Designing an antibody against arsenate reductase

The target was a Bacteroidota arsenate reductase (glutaredoxin): MTGIIIYHNGECSKCRGALEILQEKGIPHDVRWYLSDPLSEHELRALLDKLKMKPSDIIRKGEPVYKDQYEGKELSEEEWLQALLDNPILMERPIVEKGEVAIVARPPEKVLEMI

The starting antibody variable domains were: VH: EVQLVESGGGLIQPGGSLRLSCAASGLTIRFKDISWVRQAPGKGLEWVSVIDFDGGIYYADSVKGRFTISRDNSKNTLYLQMNSLRAEDTAVYYCARLMGEDHSWGQGTLVTVSS VL: DIQMTQSPSSLSASVGDRVTITCQASQDIDDDLNWYQQKPGKAPKLLIYDEDKLYTGVPSRFSGSGSGTDFTFTISSLQPEDIATYYCQQDDSYPYTFGQGTRLEIK

A model of the two together, with the target as the first chain:
């Protein structure tokens, strides 16, 4: 319950690097493969609250789906939340969560702030 | 002072086999993603294969089914078994740590496939 | 697979010139881009990682910029020892693909 959860997309070097640090230092953690096991609305809202970020703050704007469906539109934060729920690939990663705090671990070494 | 040292290259006829070794020091390959990268004479760099710290194994399409990456954690050594070699496999083969602050490349070992 | 398109394939410049090389990814790779220098007969050497971060011991005349799909590598004042081939490489997802390289020569 107070352990570390890393939100991981599998192949991104910063995701790999953050997980590598946790593993090498023997720090207990769980991995959430959010592309194959997407967050529910409740989970995503809770995560954003821990991050102290709005849905729009964690949108990856270079993705084809962003360019195809969202670029140039003025969406509310609730609409950005729905965009993340519909398109998990849009979520910035990795995200590391412990208790009531979460961070975006870019660079990967920021994971050390959580231990 | 990470060091990666490749060996096992040489001259081989088409259809033959070779096994390359990469001896590592200054890092523990069990906890690190280590890749094979090759460079044909006068050409650019081509990523070949990786074994990640979780034991996940990935290959470039050009070598899939013919090459096998493995490691021996007790010897801190990475291997590339190359079967059914073709002329287009002629290259200098590097083992490389391609991410993190411990980026490192070996000096390479030349594989020449010629009749 | 993510294709990396590097431009130009070769260039000549004078000592002291500002040199710019570009790299375009076929999809969004955030800041997951590295730049390498390779001299003949040697292994590649990392110069820039995470798009704009200077690797340890690399002279400050080297820099990187960009994000998403479009990236630029700059040498602010070309030195004679900068004769090499330069590669971009993405590490967003496997396979960690390279650009085709830019051969830099001194006039």
């Amino acid at each position: 319950m107070t352990g570390i959860i890393i939100y991981h997309n599998g192949e991104c070097s910063k995701c790999r690097g953050a997980l590598e640090i946790l593993q090498e230092k023997g720090i207990p953690h769980d991995v959430r493969w959010y592309l194959s096991d997407p967050l529910s609305e409740h989970e995503l809202r809770a995560l954003l609250d821990k991050l102290k970020m709005k849905p729009s703050d964690i949108i990856r704007k270079g993705e084809p789906v962003y360019k195809d469906q969202y670029e140039g539109k003025e969406l509310s934060e609730e609409e950005w939340l729905q965009a993340l729920l519909d398109n998990p690939i849009l979520m910035e990663r990795p995200i590391v969560e412990k208790g009531e705090v979460a961070i975006v671990a870019r660079p990967p070494e920021k994971v050390l702030e959580m231990i | 002072e990470v060091q990666l040292v490749e060996s096992g290259g040489g001259l081989i006829q088409p259809g033959g086999s070779l096994r390359l070794s990469c001896a590592a020091s200054g890092l523990t390959i069990r906890f690190k993603d280590i890749s094979w990268v090759r460079q044909a004479p006068g050409k650019g760099l081509e990523w070949v294969s990786v074994i990640d710290f979780d034991g996940g194994i990935y290959y470039a399409d050009s070598v899939k089914g013919r090459f096998t990456i493995s490691r021996d954690n007790s010897k801190n050594t990475l291997y590339l078994q190359m079967n059914s070699l073709r002329a287009e496999d002629t290259a200098v083969y590097y083992c490389a740590r391609l991410m993190g602050e411990d980026h490192s490349w070996g000096q390479g070992t030349l594989v020449t496939v010629s009749s | 697979d993510i294709q990396m398109t590097q431009s130009p394939s070769s260039l000549s410049a004078s000592v002291g010139d500002r040199v710019t090389i570009t790299c375009q990814a076929s999809q969004d790779i955030d800041d997951d881009l590295n730049w390498y220098q390779q001299k003949p007969g040697k292994a590649p050497k990392l110069l820039i990682y995470d798009e704009d971060k200077l690797y340890t011991g690399v002279p400050s005349r080297f820099s990187g910029s960009g994000s998403g799909t479009d990236f630029t590598f700059t040498i602010s004042s070309l030195q004679p020892e900068d004769i090499a081939t330069y590669y971009c490489q993405q590490d967003d997802s496997y396979p960690y693909t390279f650009g085709q390289g830019t051969r830099l020569e001194i006039k």

Numbering runs sequentially along each chain, and residues without a chain label belong to the target. At the site, Lys14, Arg60, Arg93 and Arg106 formed a basic patch facing light-chain aspartates. The heavy chain met a helix carrying Arg16, Glu20 and Glu24, with Glu109 nearby.

All structures and binding effects here were model predictions, and experiments might tell a different story. Each variant was compared with the parent, the best design up to that point.

Variant 1. The swaps were heavy-chain D33E and G56S. Heavy-chain Asp33 had a salt bridge to Arg16 and a backbone hydrogen bond to Glu20, while the glycine had no steady contact. The pair was predicted to weaken binding. The glutamate kept both bonds and the serine added none. The cost may have arisen elsewhere, as light-chain Asp31 lost its bridge to Lys14.

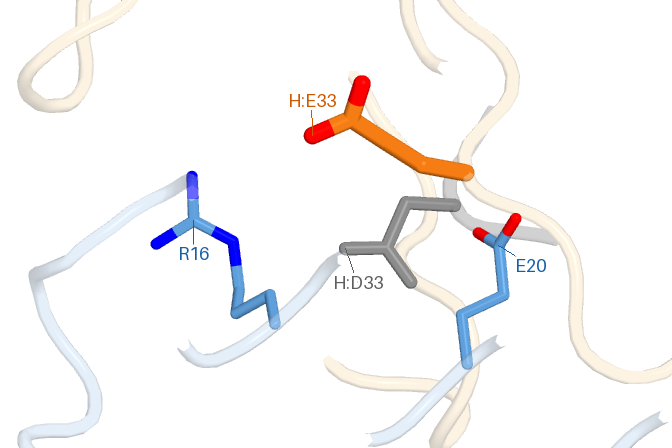
Heavy-chain D33E beside target Arg16 and Glu20, with the old side chain gray, the new one orange and target residues blue. These views use one predicted model apiece and draw its polar contacts as dashes; the discussion ignores those that don't recur across predictions.

Variant 2. Heavy-chain E101L came with light-chain K53Y and D91H. The glutamate had sat near the like-charged Glu109, the lysine had no steady contact, and the aspartate hydrogen-bonded to Ser13. This variant was expected to be a stronger binder and became the parent. The leucine packed against Ile21 and Glu109, the tyrosine met Pro107, and the histidine still bonded to Ser13. Light-chain Tyr49 also engaged Glu109. Trading repulsion for packing probably helped.

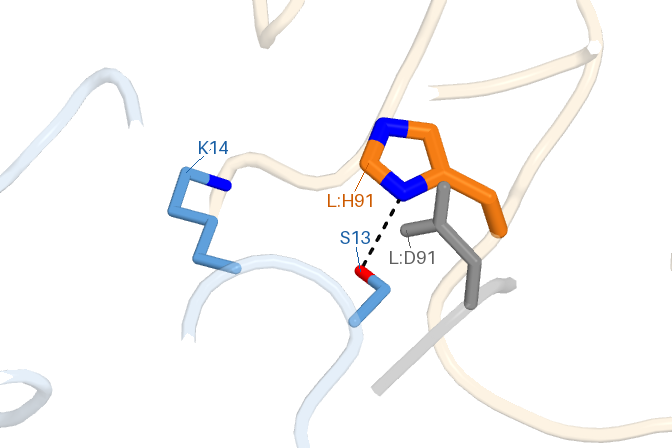
Light-chain D91H with target Ser13 and Lys14.

Variant 3. Heavy-chain D33E returned with heavy-chain F53T. The aspartate had bonded to Arg16 and Glu20, and the phenylalanine lay against Arg16, Leu19, Glu20 and Gln23. The combination was computed to be favorable and was carried forward. The glutamate kept both bonds, while the threonine covered less surface but hydrogen-bonded to Glu20. A small polar group may have suited this charged helix.

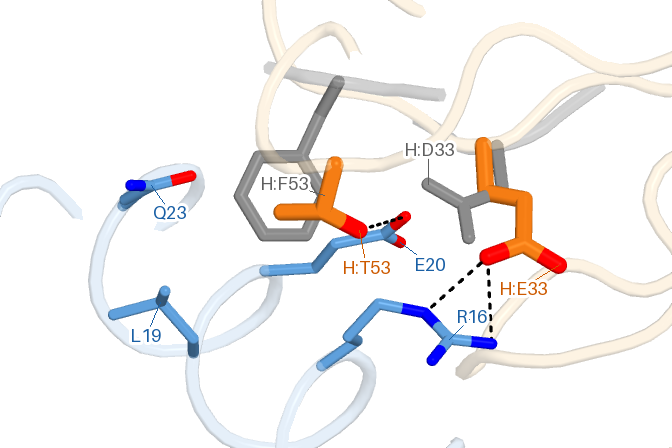
Heavy-chain F53T and D33E with target Arg16, Leu19, Glu20 and Gln23.

Variant 4. Heavy-chain D52T joined light-chain D28Y and Y96L. Heavy-chain Asp52 had rested against Arg16, light-chain Asp28 grazed Gly62 and Lys67, and light-chain Tyr96 hydrogen-bonded to Arg16. The variant was predicted to bind more weakly. The new tyrosine packed against Gly62, but the threonine only brushed Arg16 and the leucine lost contact. A looser hold on that arginine was a plausible cause.

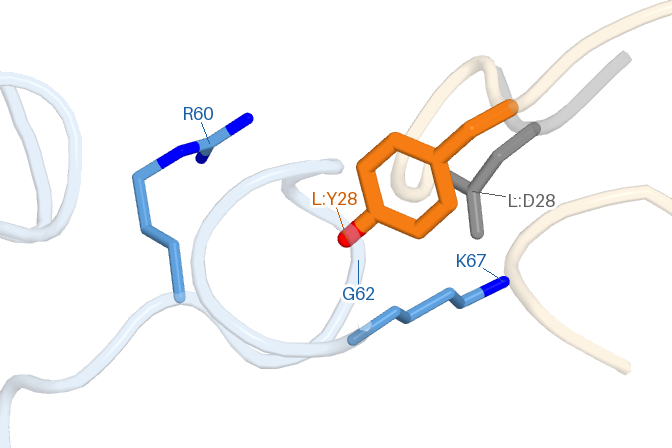
Light-chain D28Y with target Arg60, Gly62 and Lys67.

Variant 5. Here heavy-chain F31I and L101R accompanied light-chain Y53D. The phenylalanine had touched Gln23, the leucine Ile21 and Glu109, and the tyrosine Pro107. Predicted binding weakened sharply. The isoleucine met Glu20 and Gln23, and the arginine bridged to Glu109, but the aspartate made no steady contact. The new salt bridge apparently could not repay the lost packing on Ile21 and Pro107.

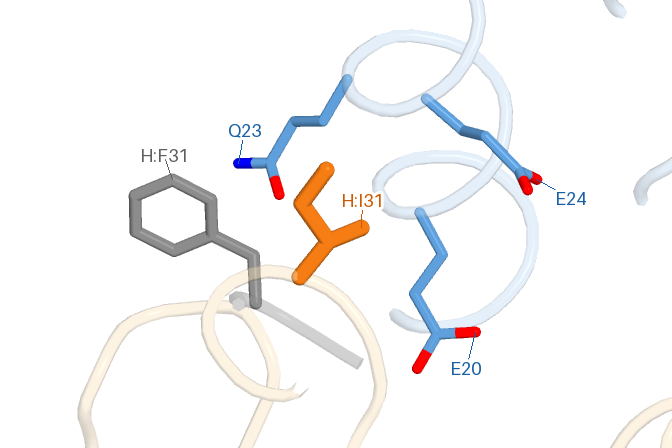
Heavy-chain F31I with target Glu20, Gln23 and Glu24.

Variant 6. Light-chain Y49M and Y53K replaced two tyrosines. The first, a framework residue, had packed against and hydrogen-bonded to Glu109, and the second lay on Pro107. This was expected to be a much weaker binder. Neither replacement held the target, suggesting that broad rings suited this surface better than flexible chains.

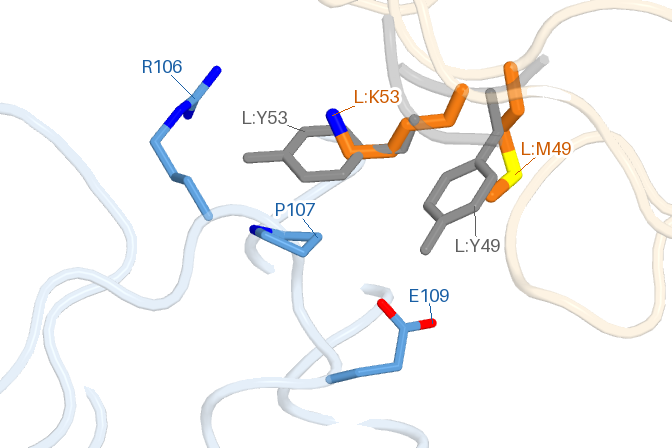
Light-chain Y49M and Y53K with target Arg106, Pro107 and Glu109.

Variant 7. Heavy-chain Y58K removed a tyrosine with no steady contact, and light-chain Y94F altered one that packed against and hydrogen-bonded to Arg16. Together they were predicted to strengthen binding, giving a new parent. The phenylalanine stayed on Arg16 without the hydrogen bond, and the lysine found no partner. The contacts did not explain the gain.

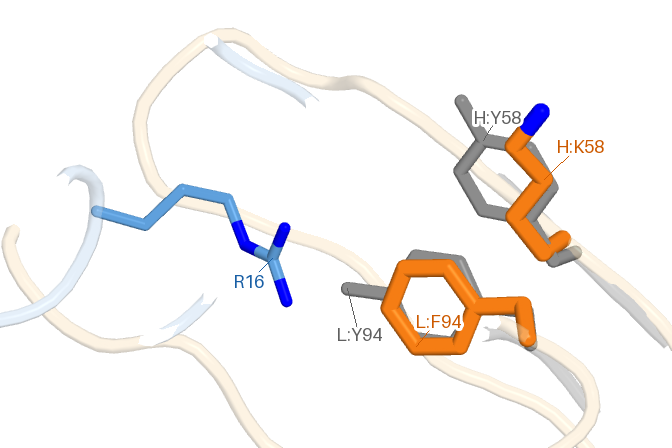
Light-chain Y94F and heavy-chain Y58K with target Arg16.

Variant 8. Heavy-chain M99L and light-chain F94Q changed two residues that packed against Arg16. The result was computed to be unfavorable. The leucine touched Ser13 instead, and the glutamine scarcely reached Arg16. Arginine's flat, charged end stacks well against aromatic rings, so losing such packing may have mattered.

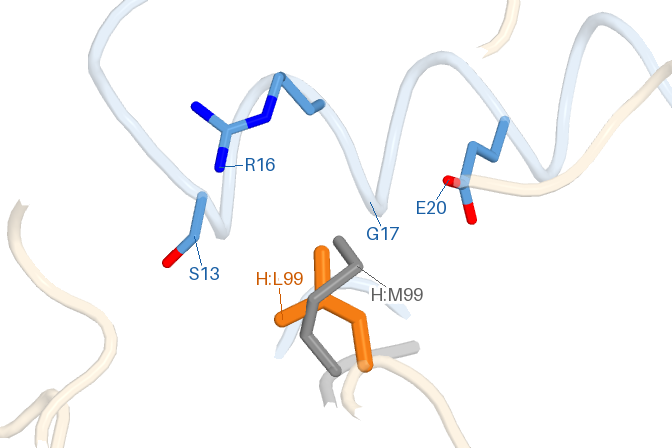
Heavy-chain M99L with target Ser13, Arg16, Gly17 and Glu20.

Variant 9. Heavy-chain L101I was paired with light-chain H91Y. The leucine had touched Ile21 and Glu109, and the histidine bonded to Ser13 through both backbone and side chain. The swaps were predicted to weaken binding. The isoleucine missed Ile21, the tyrosine lost the side-chain bond, and light-chain Tyr49 let go of Glu109. Either new shape could have disturbed the fit.

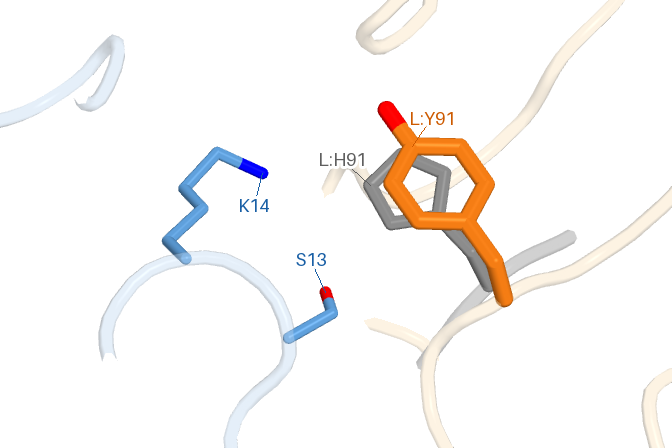
Light-chain H91Y with target Ser13 and Lys14.

Variant 10. Heavy-chain F31H and D102Y replaced a phenylalanine resting on Gln23 and an aspartate near the like-charged Glu24. Predicted binding was essentially unchanged, so the parent stayed. The histidine only brushed Glu20 and Gln23, and the tyrosine Lys25. Both positions seemed peripheral, unless the effects canceled.

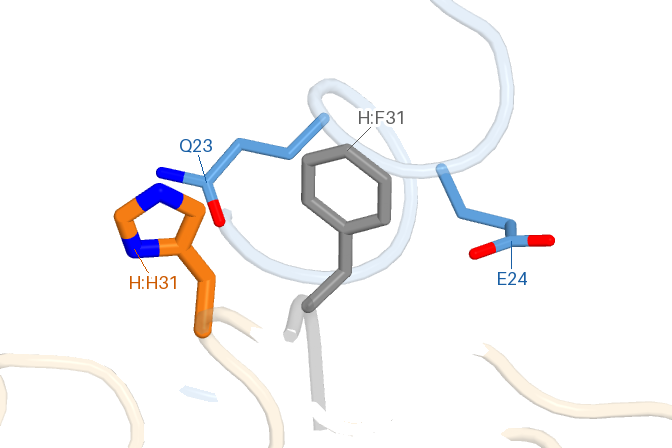
Heavy-chain F31H with target Gln23 and Glu24.

Variant 11. Heavy-chain E33Q and light-chain D32Y replaced acids that bridged to Arg16 and Lys14, respectively. This variant was predicted to bind far more weakly. The glutamine kept only the backbone bond to Glu20. The tyrosine packed against Cys12, Ser13 and Lys14 and hydrogen-bonded to Arg106. Although heavy-chain Asp52 gained a bridge to Arg16, the two lost charges probably counted for more.

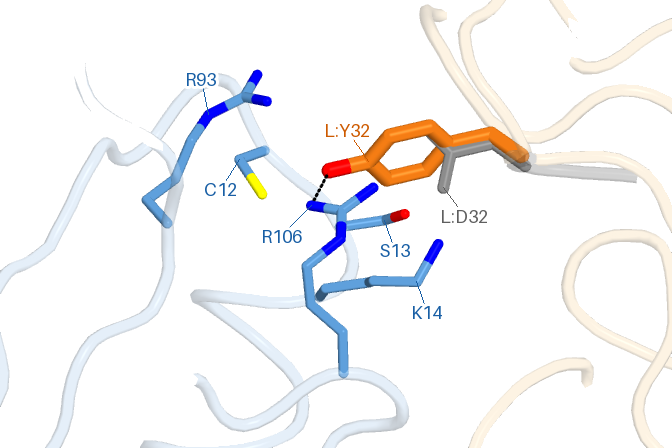
Light-chain D32Y with target Cys12, Ser13, Lys14, Arg93 and Arg106.

Variant 12. Heavy-chain L101I reappeared with light-chain H91W, again replacing the leucine on Ile21 and Glu109 and the histidine bonded to Ser13. The pair was computed to be strongly unfavorable. The isoleucine gained a backbone bond to Glu109 but missed Ile21. The tryptophan packed against Ser13 and Lys14 without a side-chain hydrogen bond. Since only this residue differed from variant 9, its bulk likely deepened the loss.

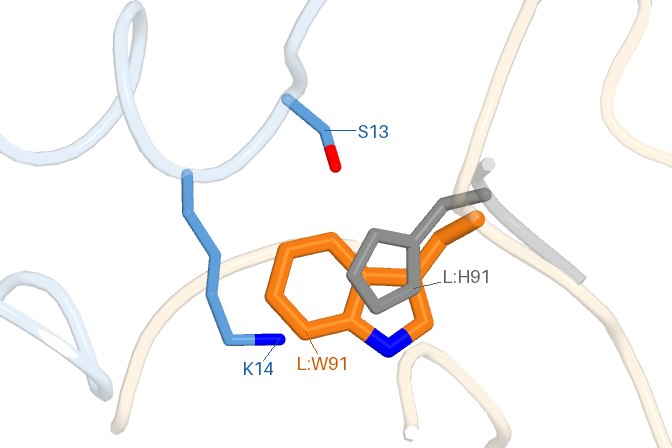
Light-chain H91W with target Ser13 and Lys14.

Variant 13. Light-chain D32K and D50A changed two aspartates at Lys14, the first forming a salt bridge and the second packing against it. A much weaker binder was expected. No reliable arrangement of the complex emerged, so new contacts could not be assigned. Removing two acids and adding a lysine plausibly spoiled the match to the basic patch.

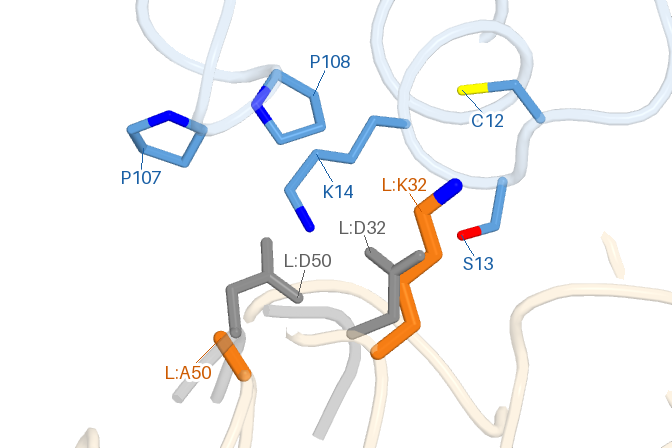
Light-chain D32K and D50A with target Cys12, Ser13, Lys14, Pro107 and Pro108.

Variant 14. Heavy-chain K32N and E33N came with light-chain H91S. The lysine had bridged to Glu24, the glutamate to Arg16, and the histidine bonded to Ser13. The set was predicted to weaken binding greatly. Heavy-chain Asn32 touched Glu20, heavy-chain Asn33 hydrogen-bonded to Arg16 and Glu20, and the serine bonded to Ser13. Neutral bonds seemed poor substitutes for the charge pairs, and heavy-chain Arg97 also lost its bridge to Glu20.

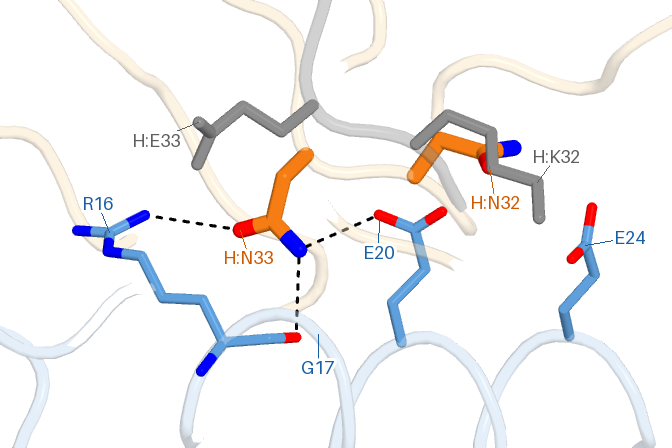
Heavy-chain E33N and K32N with target Arg16, Gly17, Glu20 and Glu24.

Variant 15. Heavy-chain D52L and light-chain D92Y replaced aspartates that only grazed Arg16 and Glu11, respectively. The variant was predicted to bind more tightly and became the parent. The leucine hardly touched Arg16, while the tyrosine skimmed Glu11, Arg60 and Glu63. These faint contacts explained little, though shedding unpaired charges may have lowered the cost of displacing water.

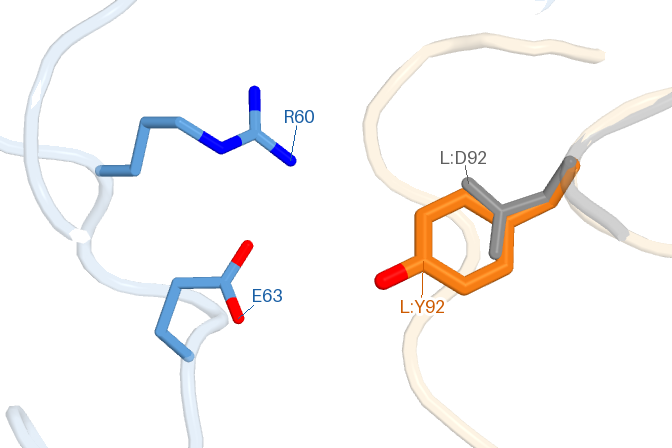
Light-chain D92Y with target Arg60 and Glu63.

Variant 16. The swaps were light-chain D31Y and Y49V. The aspartate had bridged to Lys14 and Arg106, and the tyrosine lay on Pro107 and Glu109, hydrogen-bonding to the latter. They were computed to be highly unfavorable. The new tyrosine packed against both basic residues and hydrogen-bonded to Arg106, but the valine lost contact. The missing charge and the missing ring could each have contributed.

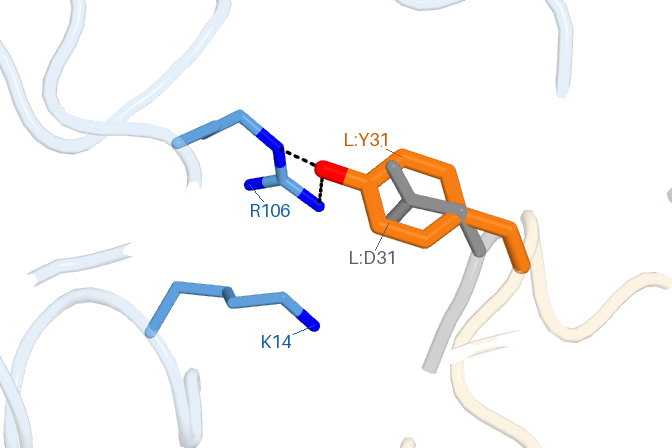
Light-chain D31Y with target Lys14 and Arg106.

Variant 17. Heavy-chain F31S and R97K replaced a phenylalanine on Gln23 and Glu24 and an arginine bridging to Glu20. Binding was expected to stay about the same, and the parent was retained. The serine only grazed the helix, while the lysine preserved the bridge, suggesting that either positive side chain could serve.

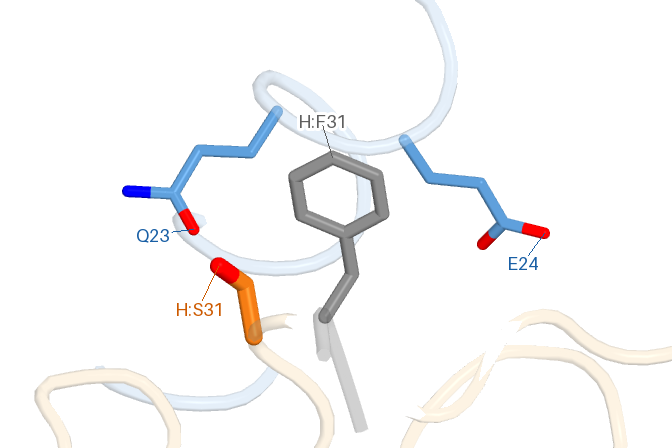
Heavy-chain F31S with target Gln23 and Glu24.

Variant 18. Heavy-chain E33W and light-chain Y96D replaced a salt bridge partner and a hydrogen bond partner of Arg16. The variant was predicted to bind much more weakly. The tryptophan packed against Arg16 and Glu20, but the aspartate found no steady contact. Heavy-chain Met99 and light-chain Phe94 also left Arg16, so dismantling the group around it was the likely cause.

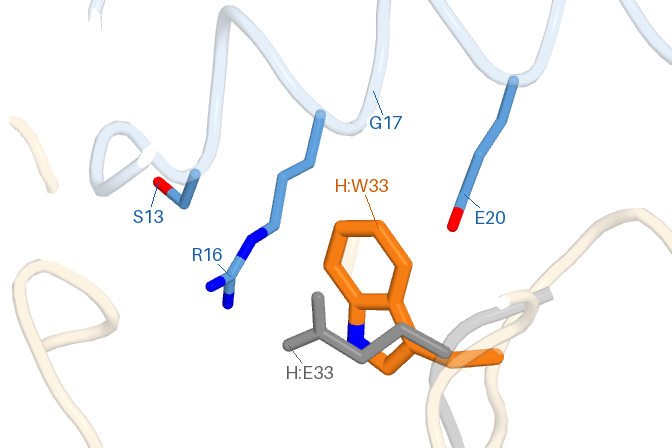
Heavy-chain E33W with target Ser13, Arg16, Gly17 and Glu20.

The best design overall was variant 15, with a confidently modelled interface and far stronger predicted binding than the start. It carried heavy-chain D33E, D52L, F53T, Y58K and E101L, and light-chain K53Y, D91H, D92Y and Y94F.

Its sequence was: VH: EVQLVESGGGLIQPGGSLRLSCAASGLTIRFKEISWVRQAPGKGLEWVSVILTDGGIKYADSVKGRFTISRDNSKNTLYLQMNSLRAEDTAVYYCARLMGLDHSWGQGTLVTVSS VL: DIQMTQSPSSLSASVGDRVTITCQASQDIDDDLNWYQQKPGKAPKLLIYDEDYLYTGVPSRFSGSGSGTDFTFTISSLQPEDIATYYCQQHYSFPYTFGQGTRLEIK

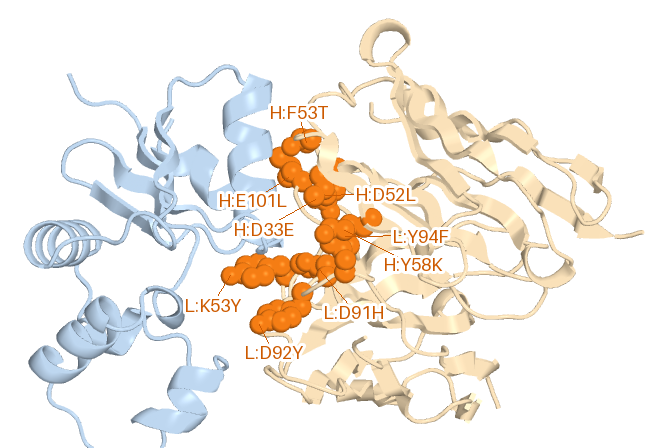
The whole final complex, with the target pale blue, the binder pale orange and side chains that differ from the start as orange spheres.

So what did this target want? Because swaps came in groups, most single-position lessons remained inferences. The predictions favored acids facing the basic patch: light-chain Asp31, Asp32 and Asp50, alongside the never-varied light-chain Asp30. Around target Arg16, they favored heavy-chain Glu33 and Met99, a ring at light-chain 94, and light-chain Tyr96. Positive side chains at heavy-chain 32 and 97 matched target Glu24 and Glu20.

Along target Ile21, Pro107 and Glu109, the predictions favored packing from heavy-chain Leu101 and light-chain Tyr49 and Tyr53. At target Ser13, they preferred light-chain His91 to larger rings. Heavy-chain 31 appeared tolerant. The changes to avoid were neutralizing or reversing the paired acids, stripping the contacting tyrosines, and loosening the group around target Arg16.